Shaping a minibinder against a DUF2513 domain

The starting design is a 64-residue minibinder that rests two helices against a DUF2513 domain-containing protein from Croceicoccus marinus. All structures and binding effects described here come from computation rather than measurement.

Target sequence: MTRDMDTVRSLLLAIAGRSSDQAKEPFNDERFSGDELDFYMPLLSERGLIKTEMFNPLGANNIWLSVRLTWDGHDFLDTIRDDEIWRQTKEGVQKAGGFSLDLLKALAKGLVKKKIETHTGVELDL

Starting binder: SEEEEEALLQKFLPVIRLLSKRIKKHGGGSKNVQRQYEELKRIFREEFKDNPDVDEMIEEIEAE

Predicted complex (target, then binder):
């Protein structure tokens, strides 16, 4: 399985969209297979975008408990919520020849900074 | 310890609830889901064999 930019965004949106009651339950969303969750959850946690607790009582796909975004996860998701920012971010990463989360984050941040400066006339140092 | 037992209980109960819901949603579930659920219950009962409420907890979840 290879890292997919749209899957990362969709998973972060799904995590952010859970109510307080849903957050008490294991992560369960039919858009994502157990294999996808086993691939992305550790990667997103390793990069500090989410926190979660892995539980594997049966030896099959993991159960992902207490899944939530970190501060950095929320900041990143907020930069890519806008569909046009996301489209431009993906286009830039694809031209660089492959997925890099660091590049994705840097491009999204730069595009948001540019949008804010254009709209407000205020120069930002980000 | 009592804290460790409670922490582990809080991991098991949501998983039992999840599989119980899957079985109900699919009219008894597939053979594989049913096998996983029975094995999960067996593991849970063994882990908490000294807890007198273990079977009641399962029954309450299944009645949901």
């Amino acid at each position: 399985m290879t890292r997919d930019m749209d899957t990362v965004r969709s998973l972060l949106l799904a995590i952010a969209g859970r109510s307080s009651d849903q957050a008490k339950e294991p992560f369960n969303d039919e858009r994502f297979s157990g294999d996808e969750l086993d691939f992305y959850m550790p990667l997103l946690s390793e990069r500090g975008l989410i926190k979660t607790e892995m539980f594997n009582p049966l030896g099959a796909n993991n159960i992902w408990l207490s899944v939530r975004l970190t501060w950095d996860g929320h900041d990143f998701l907020d930069t890519i919520r806008d569909d046009e920012i996301w489209r431009q971010t993906k286009e830039g990463v694809q031209k660089a020849g492959g997925f890099s989360l660091d590049l994705l984050k840097a491009l999204a941040k730069g595009l948001v900074k540019k949008k804010i400066e254009t709209h407000t006339g205020v120069e930002l140092d980000l | 310890s009592e804290e460790e037992e409670e922490a582990l209980l809080q991991k098991f109960l949501p998983v039992i609830r999840l599989l119980s819901k899957r079985i109900k949603k699919h009219g008894g579930g597939s053979k594989n889901v049913q096998r996983q659920y029975e094995e999960l219950k067996r593991i849970f009962r063994e882990e908490f064999k000294d807890n007198p409420d273990v079977d009641e907890m399962i029954e309450e979840i299944e009645a949901e």

On the binder's first helix, Lys11, Phe12 and Val15 gather around the target's strand residue Phe55, and Lys11 forms a salt bridge with target Glu53. Binder Pro14, Leu18 and Lys25 meet a target loop at Pro26, Asn28 and Glu30, respectively. On the second helix, Gln36, Glu39 and Leu40 lie against Leu58 in another target loop. Every mutation below is in the binder.

Suppose we introduce p.Arg22Met, p.Ile23Val and p.Gly27Gln. What happens to binding? Predicted binding decreases. Arg22 only grazes target Asn28, while Ile23 and the loop residue Gly27 have no lasting contact. The mutant cannot be placed confidently, and these sparse contacts do not explain why.

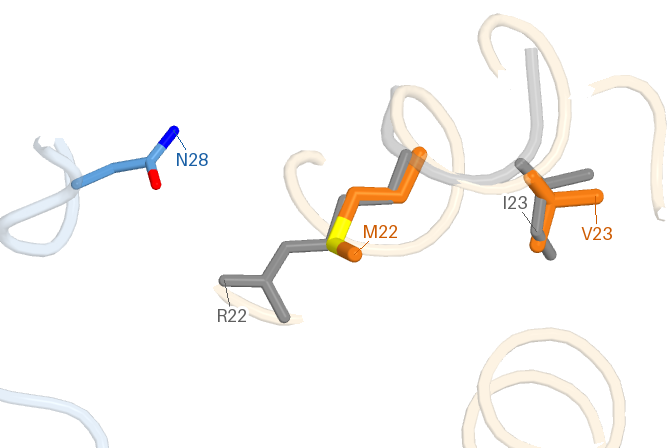
p.Arg22Met and p.Ile23Val near target Asn28, overlaid on the earlier pose, with old side chains gray, new ones orange and target residues blue. The close-ups each come from a single predicted structure, whose polar contacts are dashed; the discussion ignores those that don't recur across predictions.

True or false: with p.Val15Met, the binder no longer binds as well as the best design so far. True; it is predicted to bind far less well. Val15 packs against target Phe55 and Ile63, whereas methionine leaves no reliable pose. Both are hydrophobic, so the compact shape of valine probably matters.

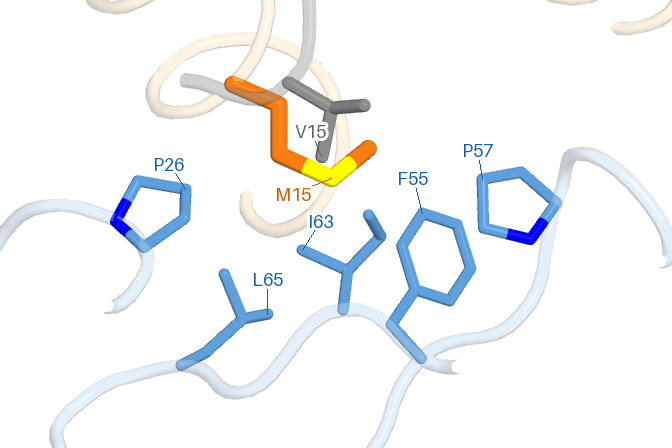
p.Val15Met among target Pro26, Phe55, Pro57, Ile63 and Leu65.

How do p.Lys11Pro, p.Val15Ala and p.Glu39Leu affect recognition of the target? Modelled recognition suffers greatly, and placement becomes uncertain. Proline cannot supply Lys11's salt bridge and tends to disrupt helices, while alanine offers less surface to target Phe55 and Ile63. Glu39's contact with target Leu58 is also at stake, so no single cause stands out.

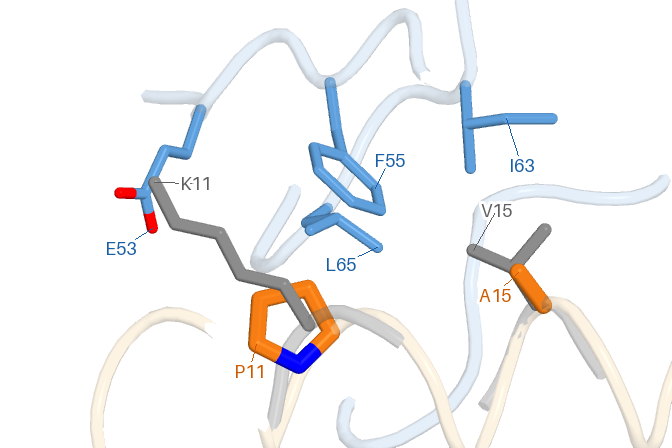
p.Lys11Pro and p.Val15Ala on the earlier pose, with target Glu53, Phe55, Ile63 and Leu65.

Does p.Glu5Lys bring about stronger binding? No; predicted binding roughly matches the starting design, which we keep. Neither side chain at this early position in the first helix steadily touches the target, which probably explains why reversing the charge matters little.

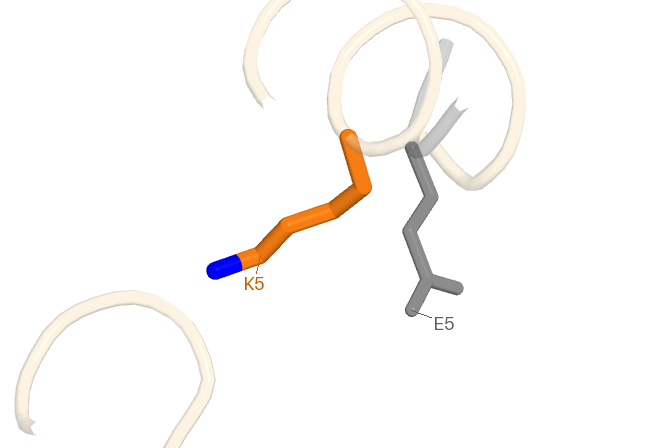
p.Glu5Lys, with no target residue close enough to draw.

What happens if we introduce p.Leu8Arg, p.Lys11Asn, p.Pro14Lys and p.Leu19Glu? Computed binding falls sharply, leaving no trustworthy pose. Leu8, Pro14 and Leu19 lie near the target's nonpolar Phe55, Pro26 and Leu58, respectively, where charges may be costly to bury. Neutral Asn11 also cannot form a salt bridge with target Glu53.

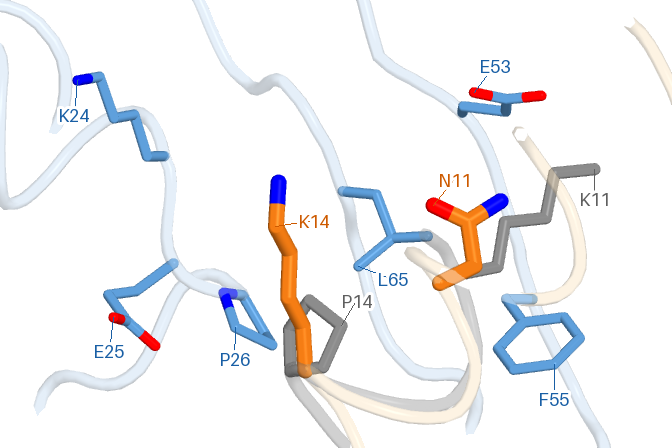
p.Lys11Asn and p.Pro14Lys on the earlier pose, with target residues including Pro26, Glu53 and Phe55.

True or false: p.Pro14Glu, p.Gln36Ala and p.Glu47Gln leave the binder less able to hold the target. True, and by a wide predicted margin. Pro14 rests on target Pro26 and Gln36 on target Leu58, while Glu47 makes no steady contact. Shortening residue 36 may sacrifice packing, but without a dependable mutant pose that is conjecture.

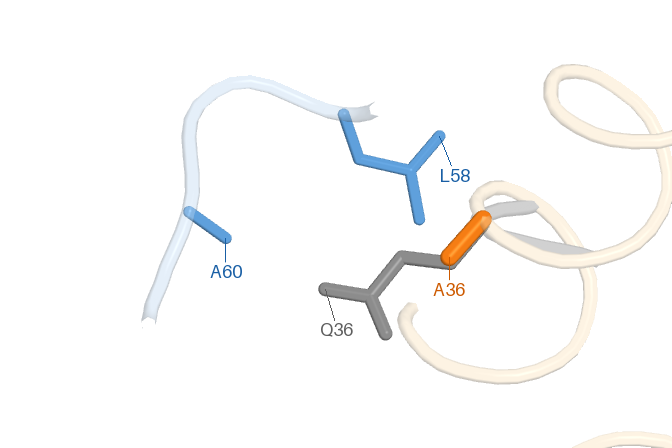
p.Gln36Ala on the earlier pose, near target Leu58 and Ala60.

What do p.Leu19Pro, p.Lys25Tyr and p.Leu40Ile do to recognition? It is predicted to suffer badly, with no clear placement on the target. Pro19 may distort the first helix, Tyr25 cannot keep the salt bridge to target Glu30, and Ile40 reshapes a side chain that packs on target Pro57 and Leu58. Any of these could contribute.

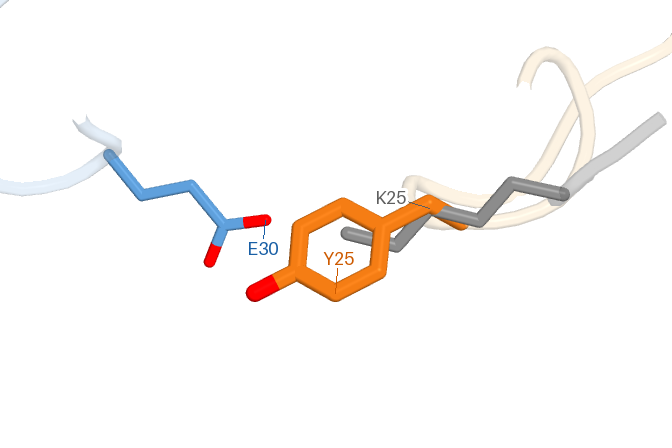
p.Lys25Tyr on the earlier pose, near target Glu30.

Does p.Ile43Ser strengthen binding? No; modelled binding stays about level, so the starting design stands. Ile43, on the second helix, only brushes target Pro57 and Leu58. In a different pose, serine packs on Pro57 and hydrogen-bonds to the Leu58 backbone, showing that a new hydrogen bond need not bring a net gain.

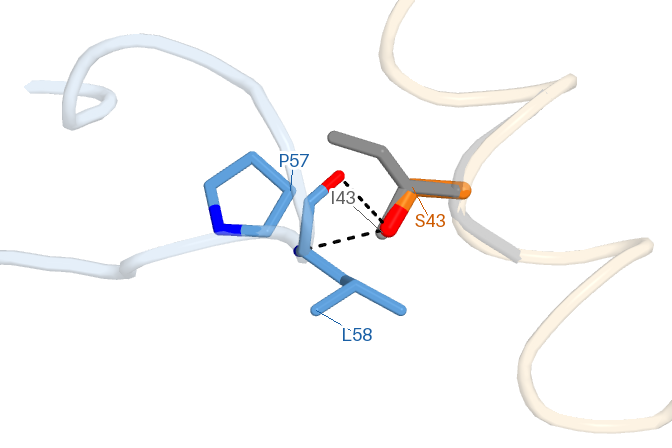
p.Ile43Ser beside target Pro57 and Leu58, with the old binder overlaid on the new pose.

Suppose we introduce p.Arg22Met, p.Ser30Asp and p.Gln36Lys. What happens? Predicted binding increases, and this mutant becomes the best design so far. Met22 still just grazes target Asn28, the loop residue Asp30 has no steady contact, and Lys36 packs on target Leu58 as glutamine did. A salt bridge from binder Lys21 to target Glu25 appears as the one from binder Lys25 to target Glu30 disappears. These contacts do not clearly account for the gain.

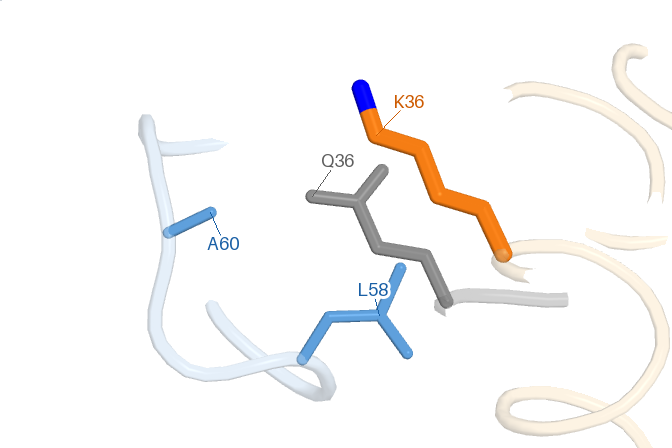
p.Gln36Lys near target Leu58 and Ala60.

True or false: with p.Leu18Phe, the binder no longer binds as well as the best design so far. False; it is predicted to bind better, and we carry the mutation forward. Leu18 packs on target Pro26 and Asn28, and phenylalanine reaches Glu25 as well. Its broad ring seems to cover this loop better, even though binder Pro14 loses its packing on Pro26.

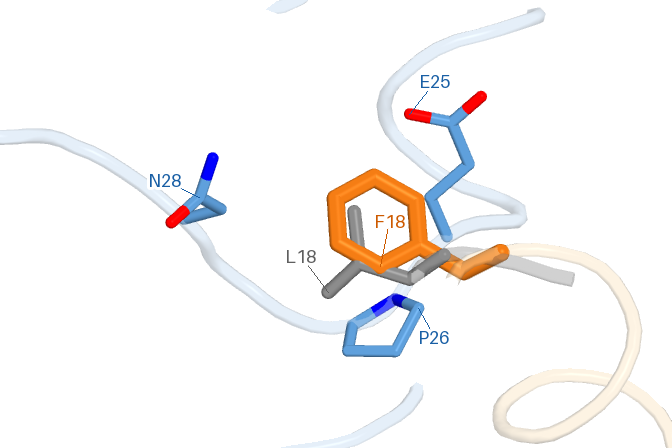
p.Leu18Phe against target Glu25, Pro26 and Asn28.

How do p.Phe12Tyr, p.Phe18Leu and p.Ile43Ser affect recognition? Computed recognition suffers greatly. Tyr12 keeps phenylalanine's contacts with target Phe55 and Pro57, but Leu18 gives up target Glu25. Residues 36, 39 and 43 all stop packing on target Leu58. The binder appears to loosen on both loops, in part by undoing the gain at position 18.

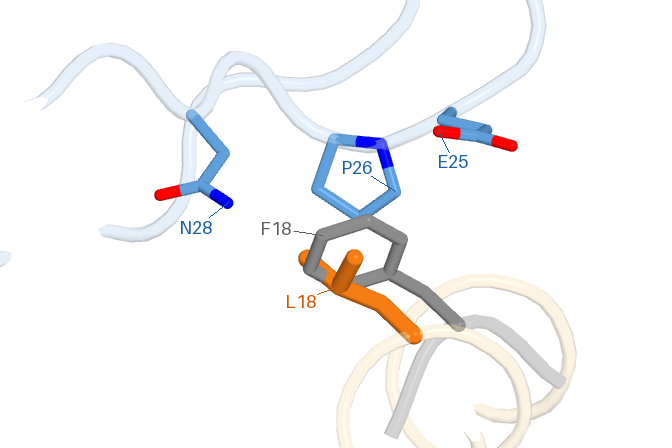
p.Phe18Leu beside target Glu25, Pro26 and Asn28.

Do p.Lys21Arg, p.Lys36Arg and p.Glu39Ala bring about stronger binding? No, predicted binding weakens. Arg21 preserves the salt bridge to target Glu25, but Arg36 and Ala39 only skim target Leu58, where their predecessors packed. Poorer coverage of that leucine is a plausible cause.

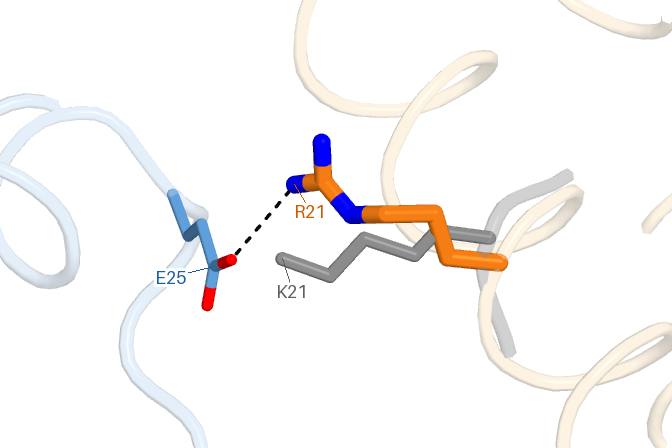
p.Lys21Arg beside target Glu25.

What happens if we introduce p.Phe12Tyr, p.Pro14Glu, p.Ile23Val and p.Ile43Ser? Modelled binding increases, and all four are carried forward. The pose shifts. Tyr12 keeps its ring against target Phe55 and Pro57 and adds a hydrogen bond to the target's Leu58 backbone, while Ser43 trades packing for a bond to that same backbone. Glu14 and Val23 have no steady contact.

Elsewhere, binder Lys11 regains its salt bridge to target Glu53 but leaves Leu65, Phe18 exchanges target Asn28 for Lys24, Leu19 reaches target Pro26, and Lys21 loses its salt bridge. Tyr12 and Ser43 also appeared in the much poorer mutant carrying Leu18, so their value seems to depend on context.

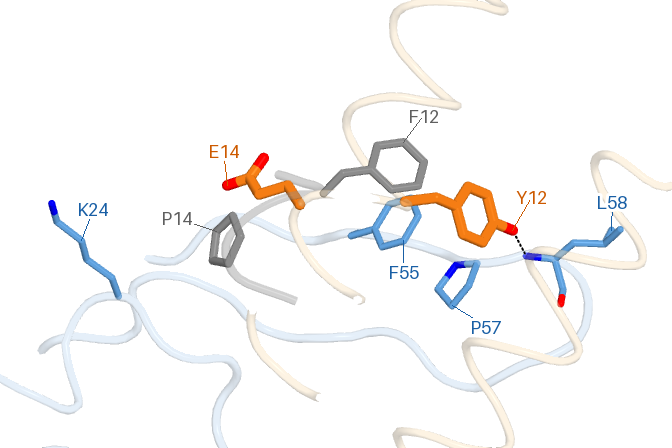
p.Phe12Tyr and p.Pro14Glu with target Lys24, Phe55, Pro57 and Leu58.

True or false: with p.Val15Met, p.Phe18Tyr, p.Leu19Ile and p.Met22Lys, the binder falls behind the best design so far. True; it is predicted to bind much less well. Met15 adds a contact with target Leu65, but Tyr18 keeps only target Pro26, Ile19 loses contact, and Lys22 abandons Met22's packing on target Glu25, Pro26 and Asn28. The salt bridges from binder Lys11 and Lys25 and a hydrogen bond from Asn32 also vanish. The pattern suggests lost coverage of the Pro26 loop, though methionine at 15 was already costly alone.

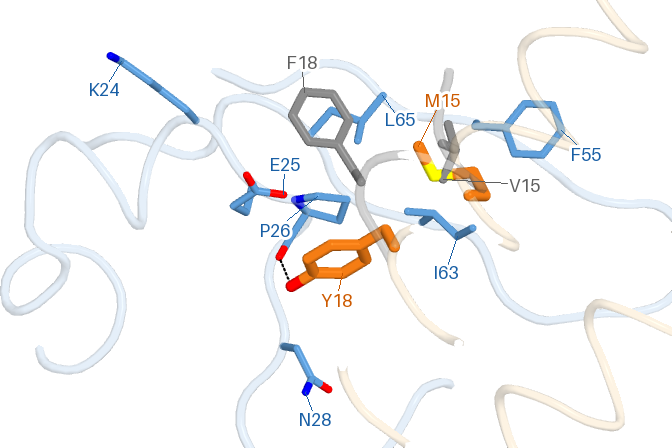
p.Val15Met and p.Phe18Tyr with target residues including Glu25, Pro26, Phe55 and Ile63.

What do p.Lys11Arg, p.Asp30Ser and p.Ser43Ile do to recognition? It declines steeply in the prediction. Arg11 keeps the salt bridge and adds packing on target Leu65. However, Ser30 lacks the hydrogen bond that Asp30 now makes to target Asn28, and Ile43 has no hydroxyl to offer the target's Leu58 backbone. The pose shifts, and Tyr12 loses its backbone bond too. Some older contacts return, apparently without making up for these polar anchors.

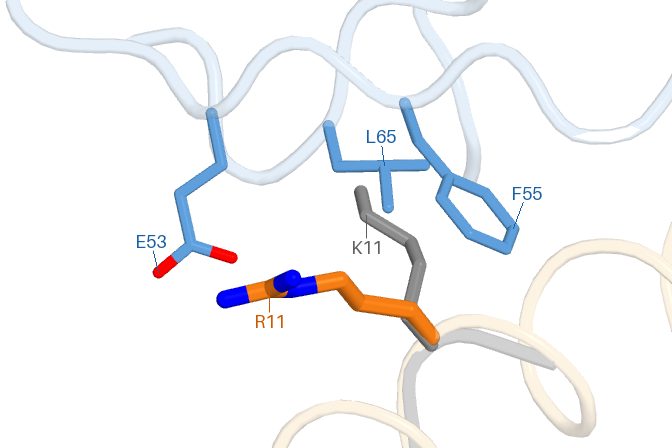
p.Lys11Arg with target Glu53, Phe55 and Leu65, the old binder overlaid on the new pose.

Do p.Tyr12Ile, p.Asn32Ser and p.Lys36Arg bring about stronger binding? No, predicted binding weakens drastically and no convincing pose emerges. Each replaces a hydrogen-bonding residue: Tyr12 bonds to the target's Leu58 backbone, Asn32 to its Asn28, and Lys36 to its Phe27 backbone. Isoleucine lacks both ring and hydroxyl, serine is shorter and arginine bulkier, but their effects cannot be separated.

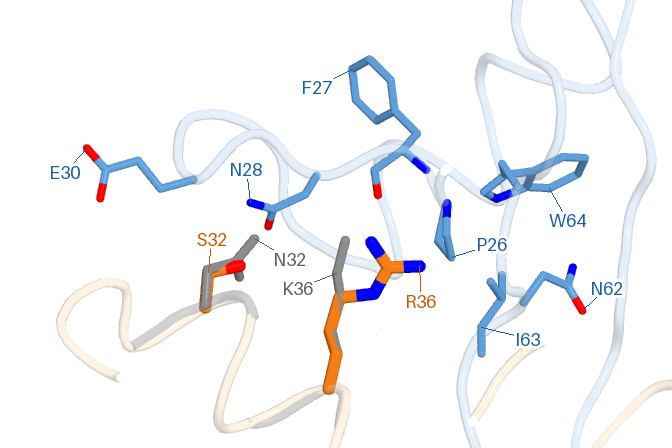
p.Lys36Arg and p.Asn32Ser on the earlier pose, with target residues including Phe27, Asn28 and Glu30.

The best design overall carries p.Phe12Tyr, p.Pro14Glu, p.Leu18Phe, p.Arg22Met, p.Ile23Val, p.Ser30Asp, p.Gln36Lys and p.Ile43Ser. It is predicted to bind far better than the starting design, with a confidently modelled interface.

Final binder: SEEEEEALLQKYLEVIRFLSKMVKKHGGGDKNVQRKYEELKRSFREEFKDNPDVDEMIEEIEAE

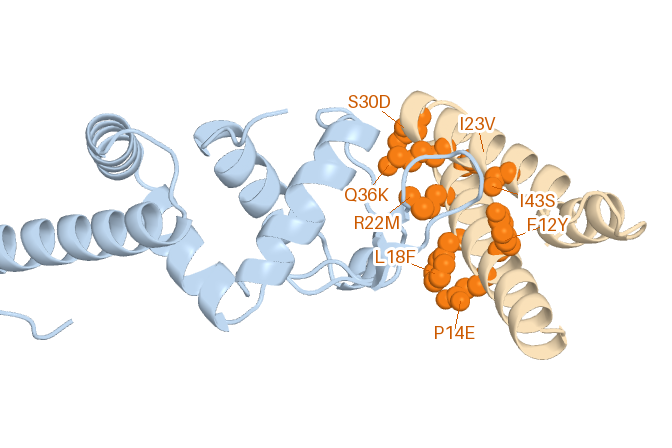
The final complex, with the target pale blue, the binder pale orange and the side chains that differ from the start as orange spheres.

Against the target's strands, the predictions favor a compact valine at binder position 15 on Phe55 and Ile63, an aromatic ring at 12, and a positive side chain at 11 facing Glu53. Over the target's Pro26 loop they favor phenylalanine at 18, flanked by nonpolar Leu19 and Met22, with Leu40 packing separately on target Pro57 and Ile63. The favored polar partners are Tyr12 and Ser43 for the target's Leu58 backbone, Asp30 and Asn32 for its Asn28, Lys36 for its Phe27 backbone, and Lys25 for its Glu25.

The clearest things to avoid are methionine at 15 and a return to leucine at 18, each tested against the favored residue in a single mutation. New prolines in the first helix, arginine at 36 and the removal of hydrogen-bonding groups also accompany poorer predicted binding, though only in combination with other changes.